# Designing a nanobody against a carrier domain-containing protein

The target is a carrier domain-containing protein from Pseudomonadota, possibly just one domain of it. Its site is largely helical, with exposed leucines beside a cluster of charged side chains.

Target sequence: MSARELWLKQALSELLEVDAAQISVTQTFAEQGVDSLIGLRLTRKLEDALGVEVDLEWLFDHPSIHALAQFLDSRFGALDATPSRMDHQRRIDA

Starting nanobody (VHH): QVQLQESGGGLVQAGGSLRLSCAASGRTSSIIIVGWFRKAPGKEREFVAAIDWDRGSTYYADSVKGRFAFSRDNAKNTVYLQMNSLKPEDTAVYYCVAVSRGPRRYTSGAEKQYWGQGTQVTVSS

Predicted starting complex, target first:
Amino acid sequence: MSARELWLKQALSELLEVDAAQISVTQTFAEQGVDSLIGLRLTRKLEDALGVEVDLEWLFDHPSIHALAQFLDSRFGALDATPSRMDHQRRIDA
Amino acid sequence: QVQLQESGGGLVQAGGSLRLSCAASGRTSSIIIVGWFRKAPGKEREFVAAIDWDRGSTYYADSVKGRFAFSRDNAKNTVYLQMNSLKPEDTAVYYCVAVSRGPRRYTSGAEKQYWGQGTQVTVSS
Repeated sequence: MSARELWLKQALSELLEVDAAQISVTQTFAEQGVDSLIGLRLTRKLEDALGVEVDLEWLFDHPSIHALAQFLDSRFGALDATPSRMDHQRRIDA
Repeated sequence: QVQLQESGGGLVQAGGSLRLSCAASGRTSSIIIVGWFRKAPGKEREFVAAIDWDRGSTYYADSVKGRFAFSRDNAKNTVYLQMNSLKPEDTAVYYCVAVSRGPRRYTSGAEKQYWGQGTQVTVSS
């Protein structure tokens, strides 16, 4: 599991208020109970982390954690497992 | 705590217009998103529109894009949904929803959703 997938899994766990273990990285957001409001809340978390505007349509175009993580890694570079790299990634992207 | 009160629903002919209002009270300074959902009999609740409070960005379901328009009045803590070119398929109870940021940023699971009681919109053919 990539660092980006783990981050998204944790964020979605918090938004859906379920244990992270219940979050699938391969099922679609819709299959897991993500409506457009939860999706918009996820985009705000991503915007904060990346320092750039995130389009809700990215979740439609890449409709699972796995697909979205690949897209984000492709566009912004893969995350390092270390917490300090995540912070620097956010600042660099701003 | 945030409390929401919808108004502006009613009966209108197809092709007509209505303007929904959602007035927020309570701890309104922590609101980050306001949106509208609708529920028709026999269907799941569906997203209609939302506004990102900080940026002003608006989002619409494909079924309403170009016909519905979001606006807000910050002085009154009120958002509006202008609904034009209404169709019988738009018949539903419309609910306002607000998302409130929790007290600490690093505990993002502290965000809460608050729902209004709904306002009926009926579009006759």

At the start, binder F37, V97 and V99 rest against target L37, while binder I33 and Y59 cover target L40. Binder E111 forms a salt bridge with target R41, as binder D52 and D54 do with target R44. Numbering is sequential along each chain and follows no antibody scheme.

Every structure here, and every gain, loss or tie, is computed rather than measured. Each design is made from the baseline, the best binder so far, and compared with it.

## 1. D54→N/S108→A/E111→S

Is binding to the target diminished in the D54→N/S108→A/E111→S design?

Prediction: Yes, greatly diminished.

In the baseline, binder D54 and E111 pair with target R44 and R41 respectively, and binder S108 hydrogen-bonds to target E14. The new design has no reliable placement on the target. Removing several polar contacts at once may be the cause, but no single substitution can be blamed.

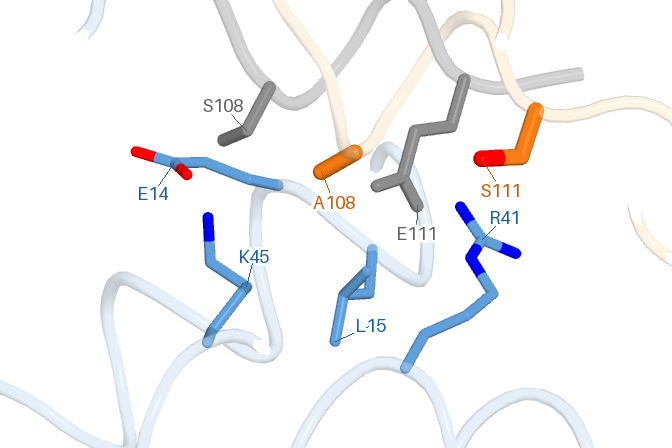
Binder S108→A/E111→S near target E14, R41 and K45, with old side chains gray, new ones orange and target residues blue. These views use one predicted model apiece and draw its polar contacts as dashes; the text counts only contacts that most of the models share.

## 2. S108→Y

How does binding shift, if at all, with S108→Y?

Prediction: It shifts downward.

The CDR3 serine hydrogen-bonds to target E14, whereas the tyrosine finds no lasting partner. The nanobody moves, and its F37 loses contact with target D35. In this background, the larger ring seems to offer nothing in return.

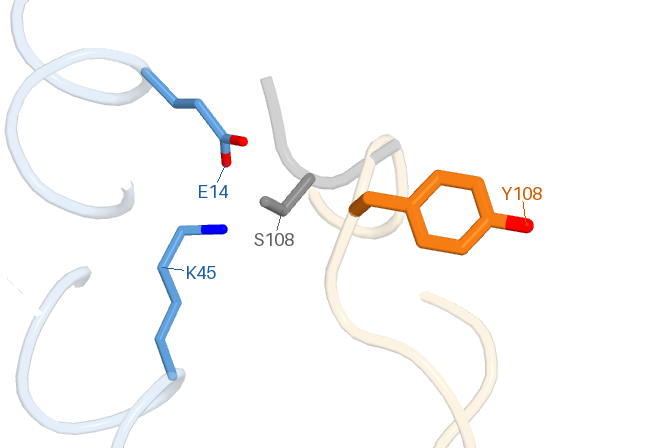
Binder S108→Y near target E14 and K45.

## 3. D52→G/R101→M/Q113→L

If D52→G/R101→M/Q113→L were built, would it beat the baseline at binding?

Prediction: Probably not; it would fall far short.

Methionine removes a possible repulsion between binder R101 and target R44. However, glycine cannot keep binder D52's salt bridge to that arginine, nor leucine binder Q113's hydrogen bond to target R41. No dependable complex emerges, suggesting that the losses outweigh any relief.

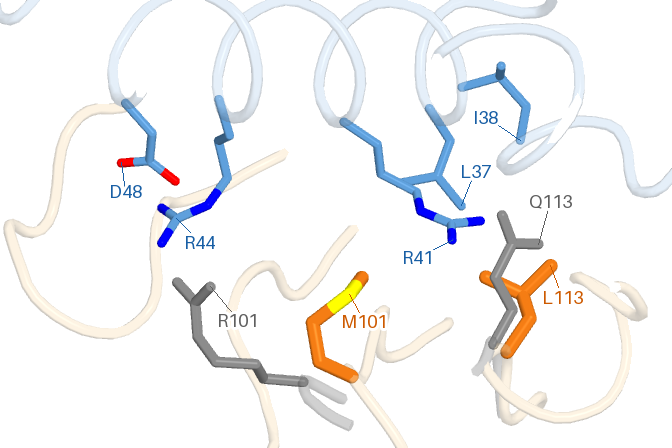
Binder R101→M/Q113→L overlaid on the baseline pose, near target R41, R44 and D48.

## 4. E111→Q

Is binding gained or reduced with E111→Q?

Prediction: Gained, and this design becomes the baseline.

The CDR3 glutamate forms a salt bridge with target R41. Glutamine, similar in size but neutral, lies against that arginine and hydrogen-bonds to both its side chain and its backbone. An amide can donate as well as accept hydrogen bonds, which may explain the better fit. Elsewhere, binder R101 gains a salt bridge to target D48, although binder R55 approaches the like charge of target R44.

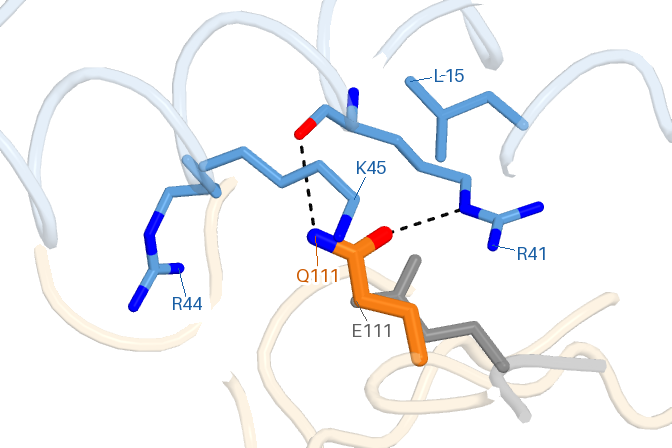
Binder E111→Q near target L15, R41, R44 and K45.

## 5. I33→D

Does I33→D diminish binding to the target?

Prediction: Yes, severely.

This CDR1 isoleucine sits against target L40 and R41, in the middle of the site. With aspartate, the nanobody cannot be placed with confidence. An acid might look attractive near arginines, but here it probably buries a charge where nonpolar contact is needed.

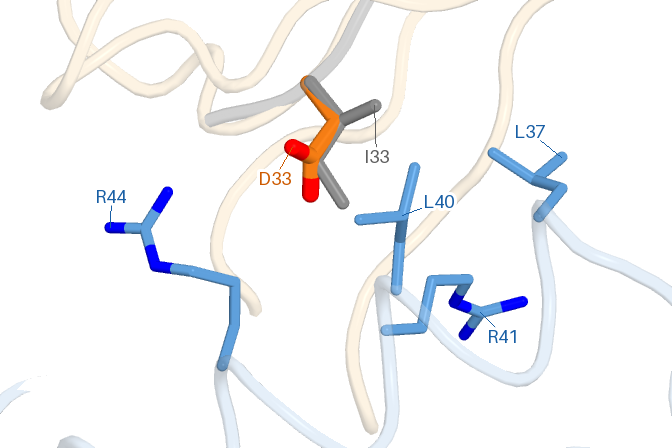
Binder I33→D overlaid on the baseline pose, near target L37, L40, R41 and R44.

## 6. R55→S/V97→H

Which way, if any, does binding shift with R55→S/V97→H?

Prediction: It shifts sharply downward.

Binder R55 forms salt bridges with target E47 and E53, and binder V97 touches target L37. The substitutions leave no convincing bound arrangement. Serine may be too short to reach the acids, histidine too bulky and polar for the leucine, or both.

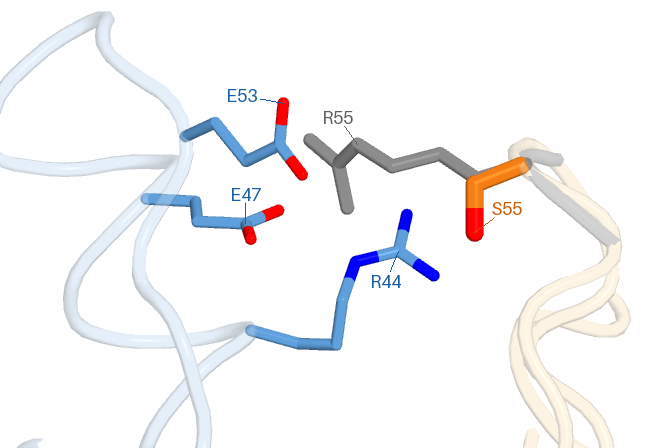
Binder R55→S overlaid on the baseline pose, near target R44, E47 and E53.

## 7. Y59→D

Assuming Y59→D were built, would it bind better than the baseline?

Prediction: Probably not; it would trail by a wide margin.

The CDR2 tyrosine covers target L40 and L56. With aspartate, the binder's placement becomes uncertain, probably because a short, charged side chain makes a poor cover for two leucines.

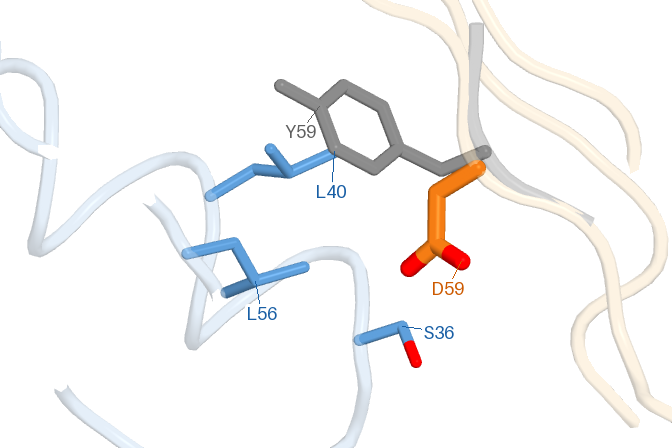
Binder Y59→D overlaid on the baseline pose, near target S36, L40 and L56.

## 8. R105→Y/Q111→L

Is binding gained or reduced with R105→Y/Q111→L?

Prediction: Greatly reduced.

Binder position 105 has no persistent target contact before or after. Binder L111 still touches target R41 but loses glutamine's hydrogen bonds to it. That loss is the likelier cause, though an indirect effect of R105→Y on CDR3 remains possible.

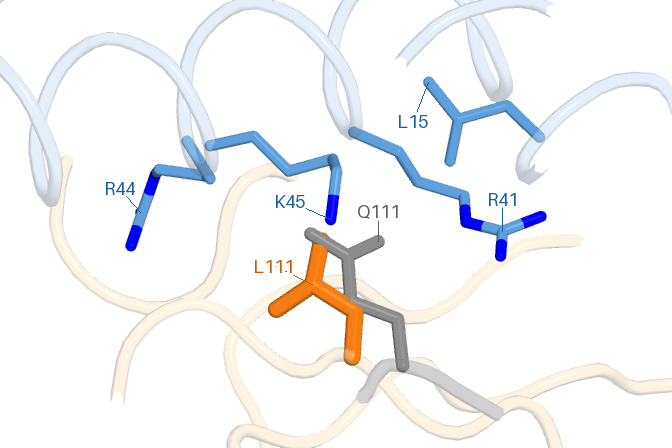
Binder Q111→L near target L15, R41, R44 and K45.

## 9. Q111→Y

Is binding diminished in the Q111→Y design?

Prediction: Yes, heavily diminished.

Glutamine's close fit to target R41 gives way to a complex that cannot be modelled reliably. Tyrosine can hydrogen-bond too, but its hydroxyl sits at the end of a large, rigid ring. Together with the glutamate and leucine results, this suggests that both size and hydrogen-bond geometry matter here.

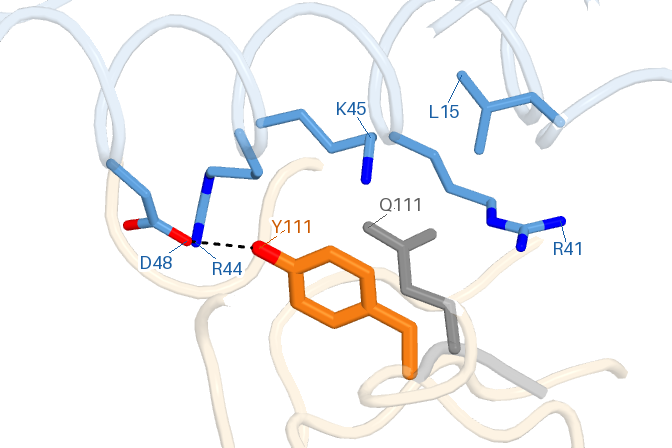
Binder Q111→Y near target R41, R44, K45 and D48.

## 10. Y59→M

Can you tell how binding shifts, if at all, with Y59→M?

Prediction: It shifts downward.

Methionine keeps tyrosine's contacts with target L40 and L56 and adds target S36, so the contacts alone do not explain the drop. A flat ring may fit better than a flexible chain. The penalty is smaller than with aspartate, consistent with a preference for nonpolar surface.

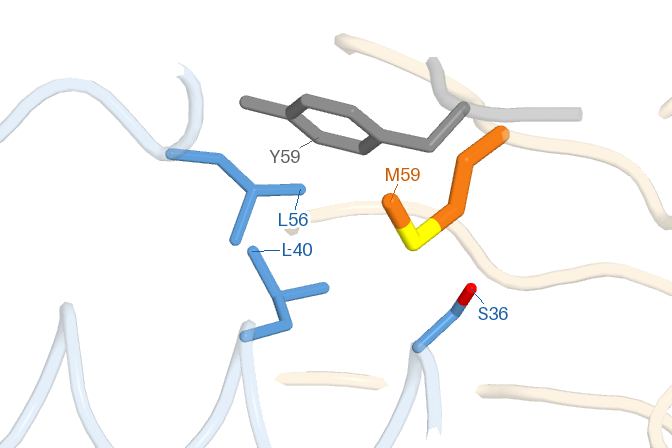
Binder Y59→M near target S36, L40 and L56.

## 11. D52→W/V99→W

If D52→W/V99→W were made, would it outdo the baseline at binding?

Prediction: Probably not; it would fall far behind.

Binder D52 pairs with target R44, albeit near the like charge of target E47, and binder V99 leans on target R41. With both tryptophans, no trustworthy placement is found. Crowding and the missing salt bridge are both plausible causes.

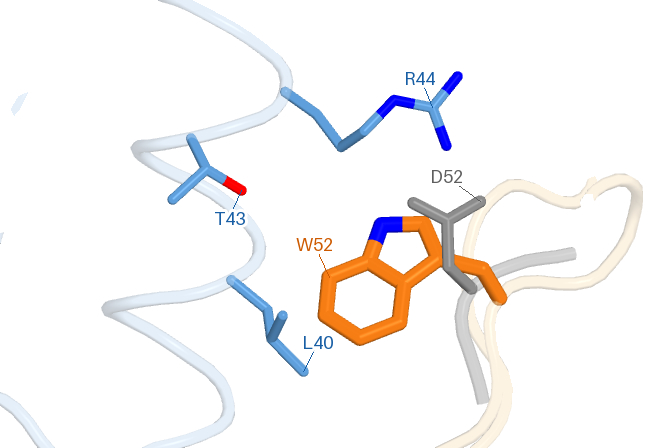
Binder D52→W overlaid on the baseline pose, near target L40, T43 and R44.

## 12. V99→I/S108→Y

Is binding gained or reduced with V99→I/S108→Y?

Prediction: Gained, and both substitutions join the baseline.

Isoleucine keeps valine's contact with target R41, while binder position 108, by now without a stable partner, reaches target W7 as tyrosine. The nanobody repositions: its F47 meets target L37 and its Y59 meets target S36. In exchange, binder V97 leaves target L37, and binder Q113 loses its hydrogen bond to target R41.

S108→Y alone is unfavorable in design 2. Its effect may depend on binder Q111 or I99, or the isoleucine may supply the gain.

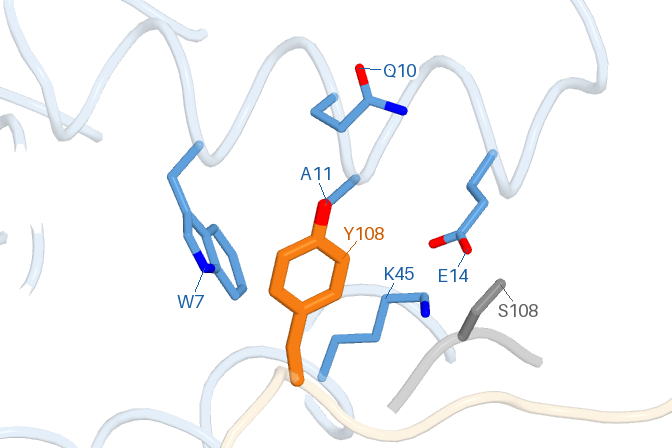
Binder S108→Y near target W7, E14 and K45, with the earlier binder overlaid on the new pose.

## 13. W53→L/R55→K/T58→A

Is binding to the target diminished with W53→L/R55→K/T58→A?

Prediction: No, it is enhanced, and all three substitutions enter the baseline.

Of these CDR2 positions, only 55 consistently touches the target. Lysine keeps the salt bridge to target E47 and remains near target R44. It still rests on target E53, but trades that salt bridge for a hydrogen bond to the backbone of target V54.

Binder A50, D52 and Y59 gain contacts with target L37, L40 and F60 respectively, while binder Q113 stops packing against target R41. The smaller side chains may let CDR2 settle closer, though their separate contributions are unknown.

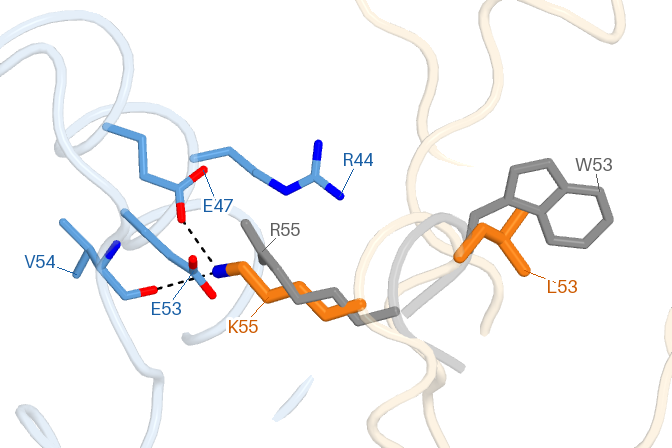
Binder W53→L/R55→K near target R44, E47, E53 and V54.

## 14. I51→L/D54→N/Y106→H

How does binding shift, if at all, with I51→L/D54→N/Y106→H?

Prediction: It shifts far downward.

Binder I51 only grazes target L40, binder Y106 has no regular target partner, and binder D54 forms a salt bridge with target R44. The new design yields no credible complex. The lost charge is one candidate cause, but the other substitutions could alter loop shape.

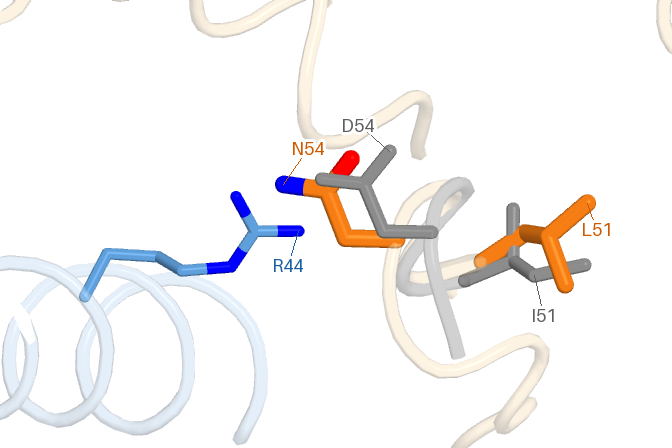
Binder I51→L/D54→N overlaid on the baseline pose, near target R44.

## 15. K55→N/Q113→W

Assuming K55→N/Q113→W were built, would it beat the baseline at binding?

Prediction: Probably not; it would be much weaker.

Binder K55 engages target E47, E53 and V54, and in this baseline binder Q113 again hydrogen-bonds to target R41. After substitution, the bound position is unresolved. Asparagine lacks lysine's reach and charge, and tryptophan may crowd the arginine; either could be responsible.

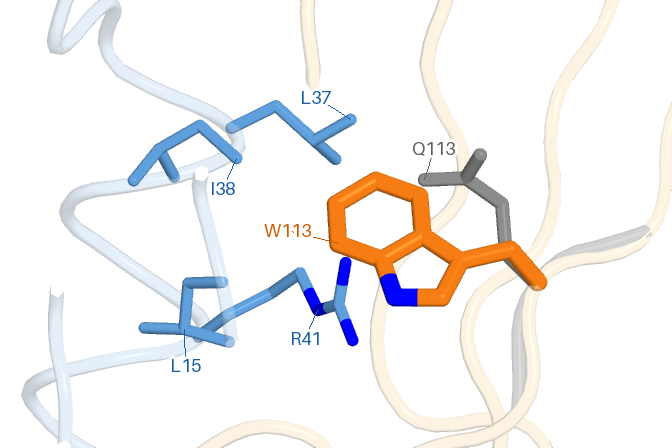
Binder Q113→W overlaid on the baseline pose, near target L37, I38 and R41.

## 16. Y59→F/T107→N

Is binding gained or reduced with Y59→F/T107→N?

Prediction: Neither; it is about the same, and the baseline stays.

Phenylalanine retains tyrosine's contacts with target S36, L40 and L56, but not F60. Binder position 107 makes no sustained target contact in either form. The ring at binder position 59 therefore seems to matter more than its hydroxyl.

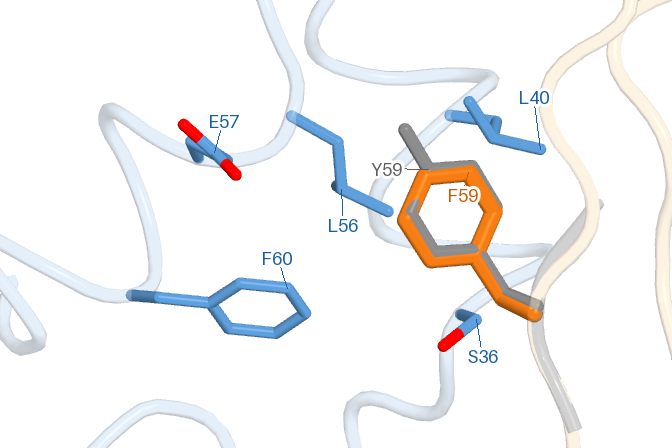
Binder Y59→F near target S36, L40, L56 and F60.

## 17. D52→Y

Does D52→Y diminish binding to the target?

Prediction: Yes, drastically.

The binder's aspartate nestles against target L40 while pairing with target R44. Tyrosine alone is enough to leave the placement in doubt. A need for a compact acid here would also fit the designs containing glycine or tryptophan at this position.

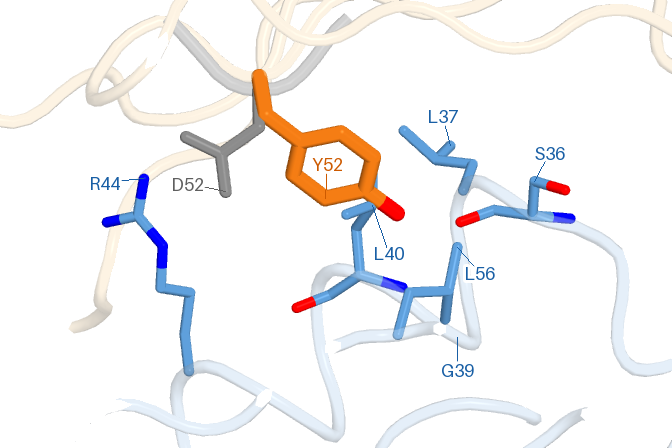
Binder D52→Y overlaid on the baseline pose, near target L37, L40, R44 and L56.

## 18. D54→A/Y108→N

Which way, if any, does binding shift with D54→A/Y108→N?

Prediction: It does not shift appreciably, so the baseline stays.

Alanine gives up the salt bridge to target R44 and only brushes it. Binder Y108, now resting on target D48, loses that contact as asparagine. Binder R104 moves against target D48 and hydrogen-bonds to its backbone, perhaps compensating. Binder D54 thus appears replaceable in this setting, which cautions against blaming its lost charge alone for designs 1 and 14.

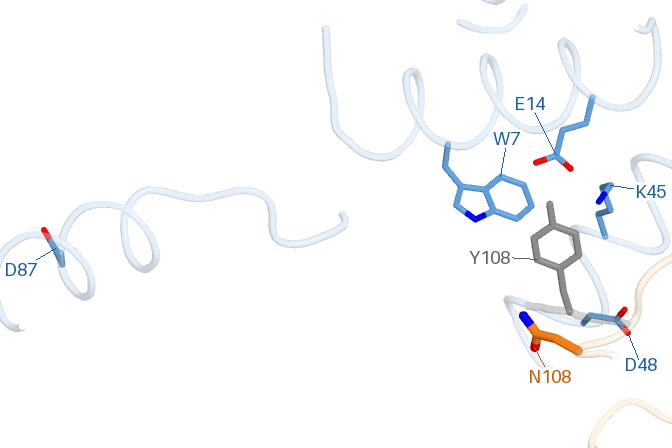
Binder Y108→N near target W7, E14, K45 and D48.

## The best design and what the target wants

The best design is design 13, which carries W53→L/R55→K/T58→A/V99→I/S108→Y/E111→Q. It is predicted to bind far better than the starting nanobody, with a confidently modelled interface.

Final sequence: QVQLQESGGGLVQAGGSLRLSCAASGRTSSIIIVGWFRKAPGKEREFVAAIDLDKGSAYYADSVKGRFAFSRDNAKNTVYLQMNSLKPEDTAVYYCVAISRGPRRYTYGAQKQYWGQGTQVTVSS

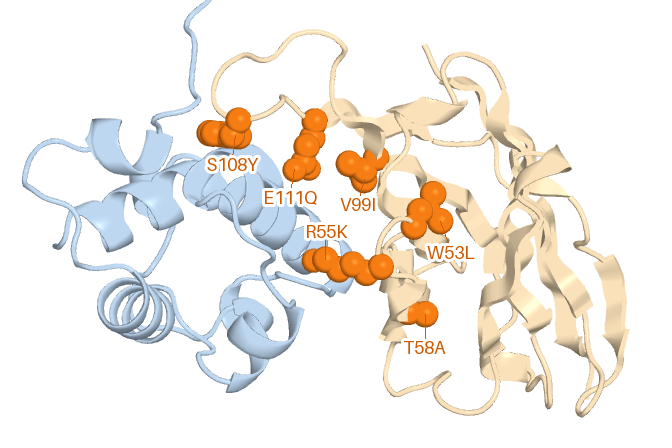
The whole final complex, with the target pale blue, the binder pale orange and side chains that differ from the start as orange spheres.

The predictions favor nonpolar cover for target L37, L40 and L56, supplied by binder I33, F37, F47, A50 and an aromatic ring at position 59. Around target R41, they favor a neutral, hydrogen-bonding glutamine at binder position 111, accompanied in the best design by I99 and Q113. They also favor a compact acid at binder position 52 for target R44, and appear to favor a long, positive side chain at binder position 55 for target E47. Binder positions 54 and 108 seem more dependent on context.

The predictions argue against putting an acid at binder position 33 or 59, putting a bulky ring at 52 or 111, or removing polar contacts to both target R41 and R44 at once.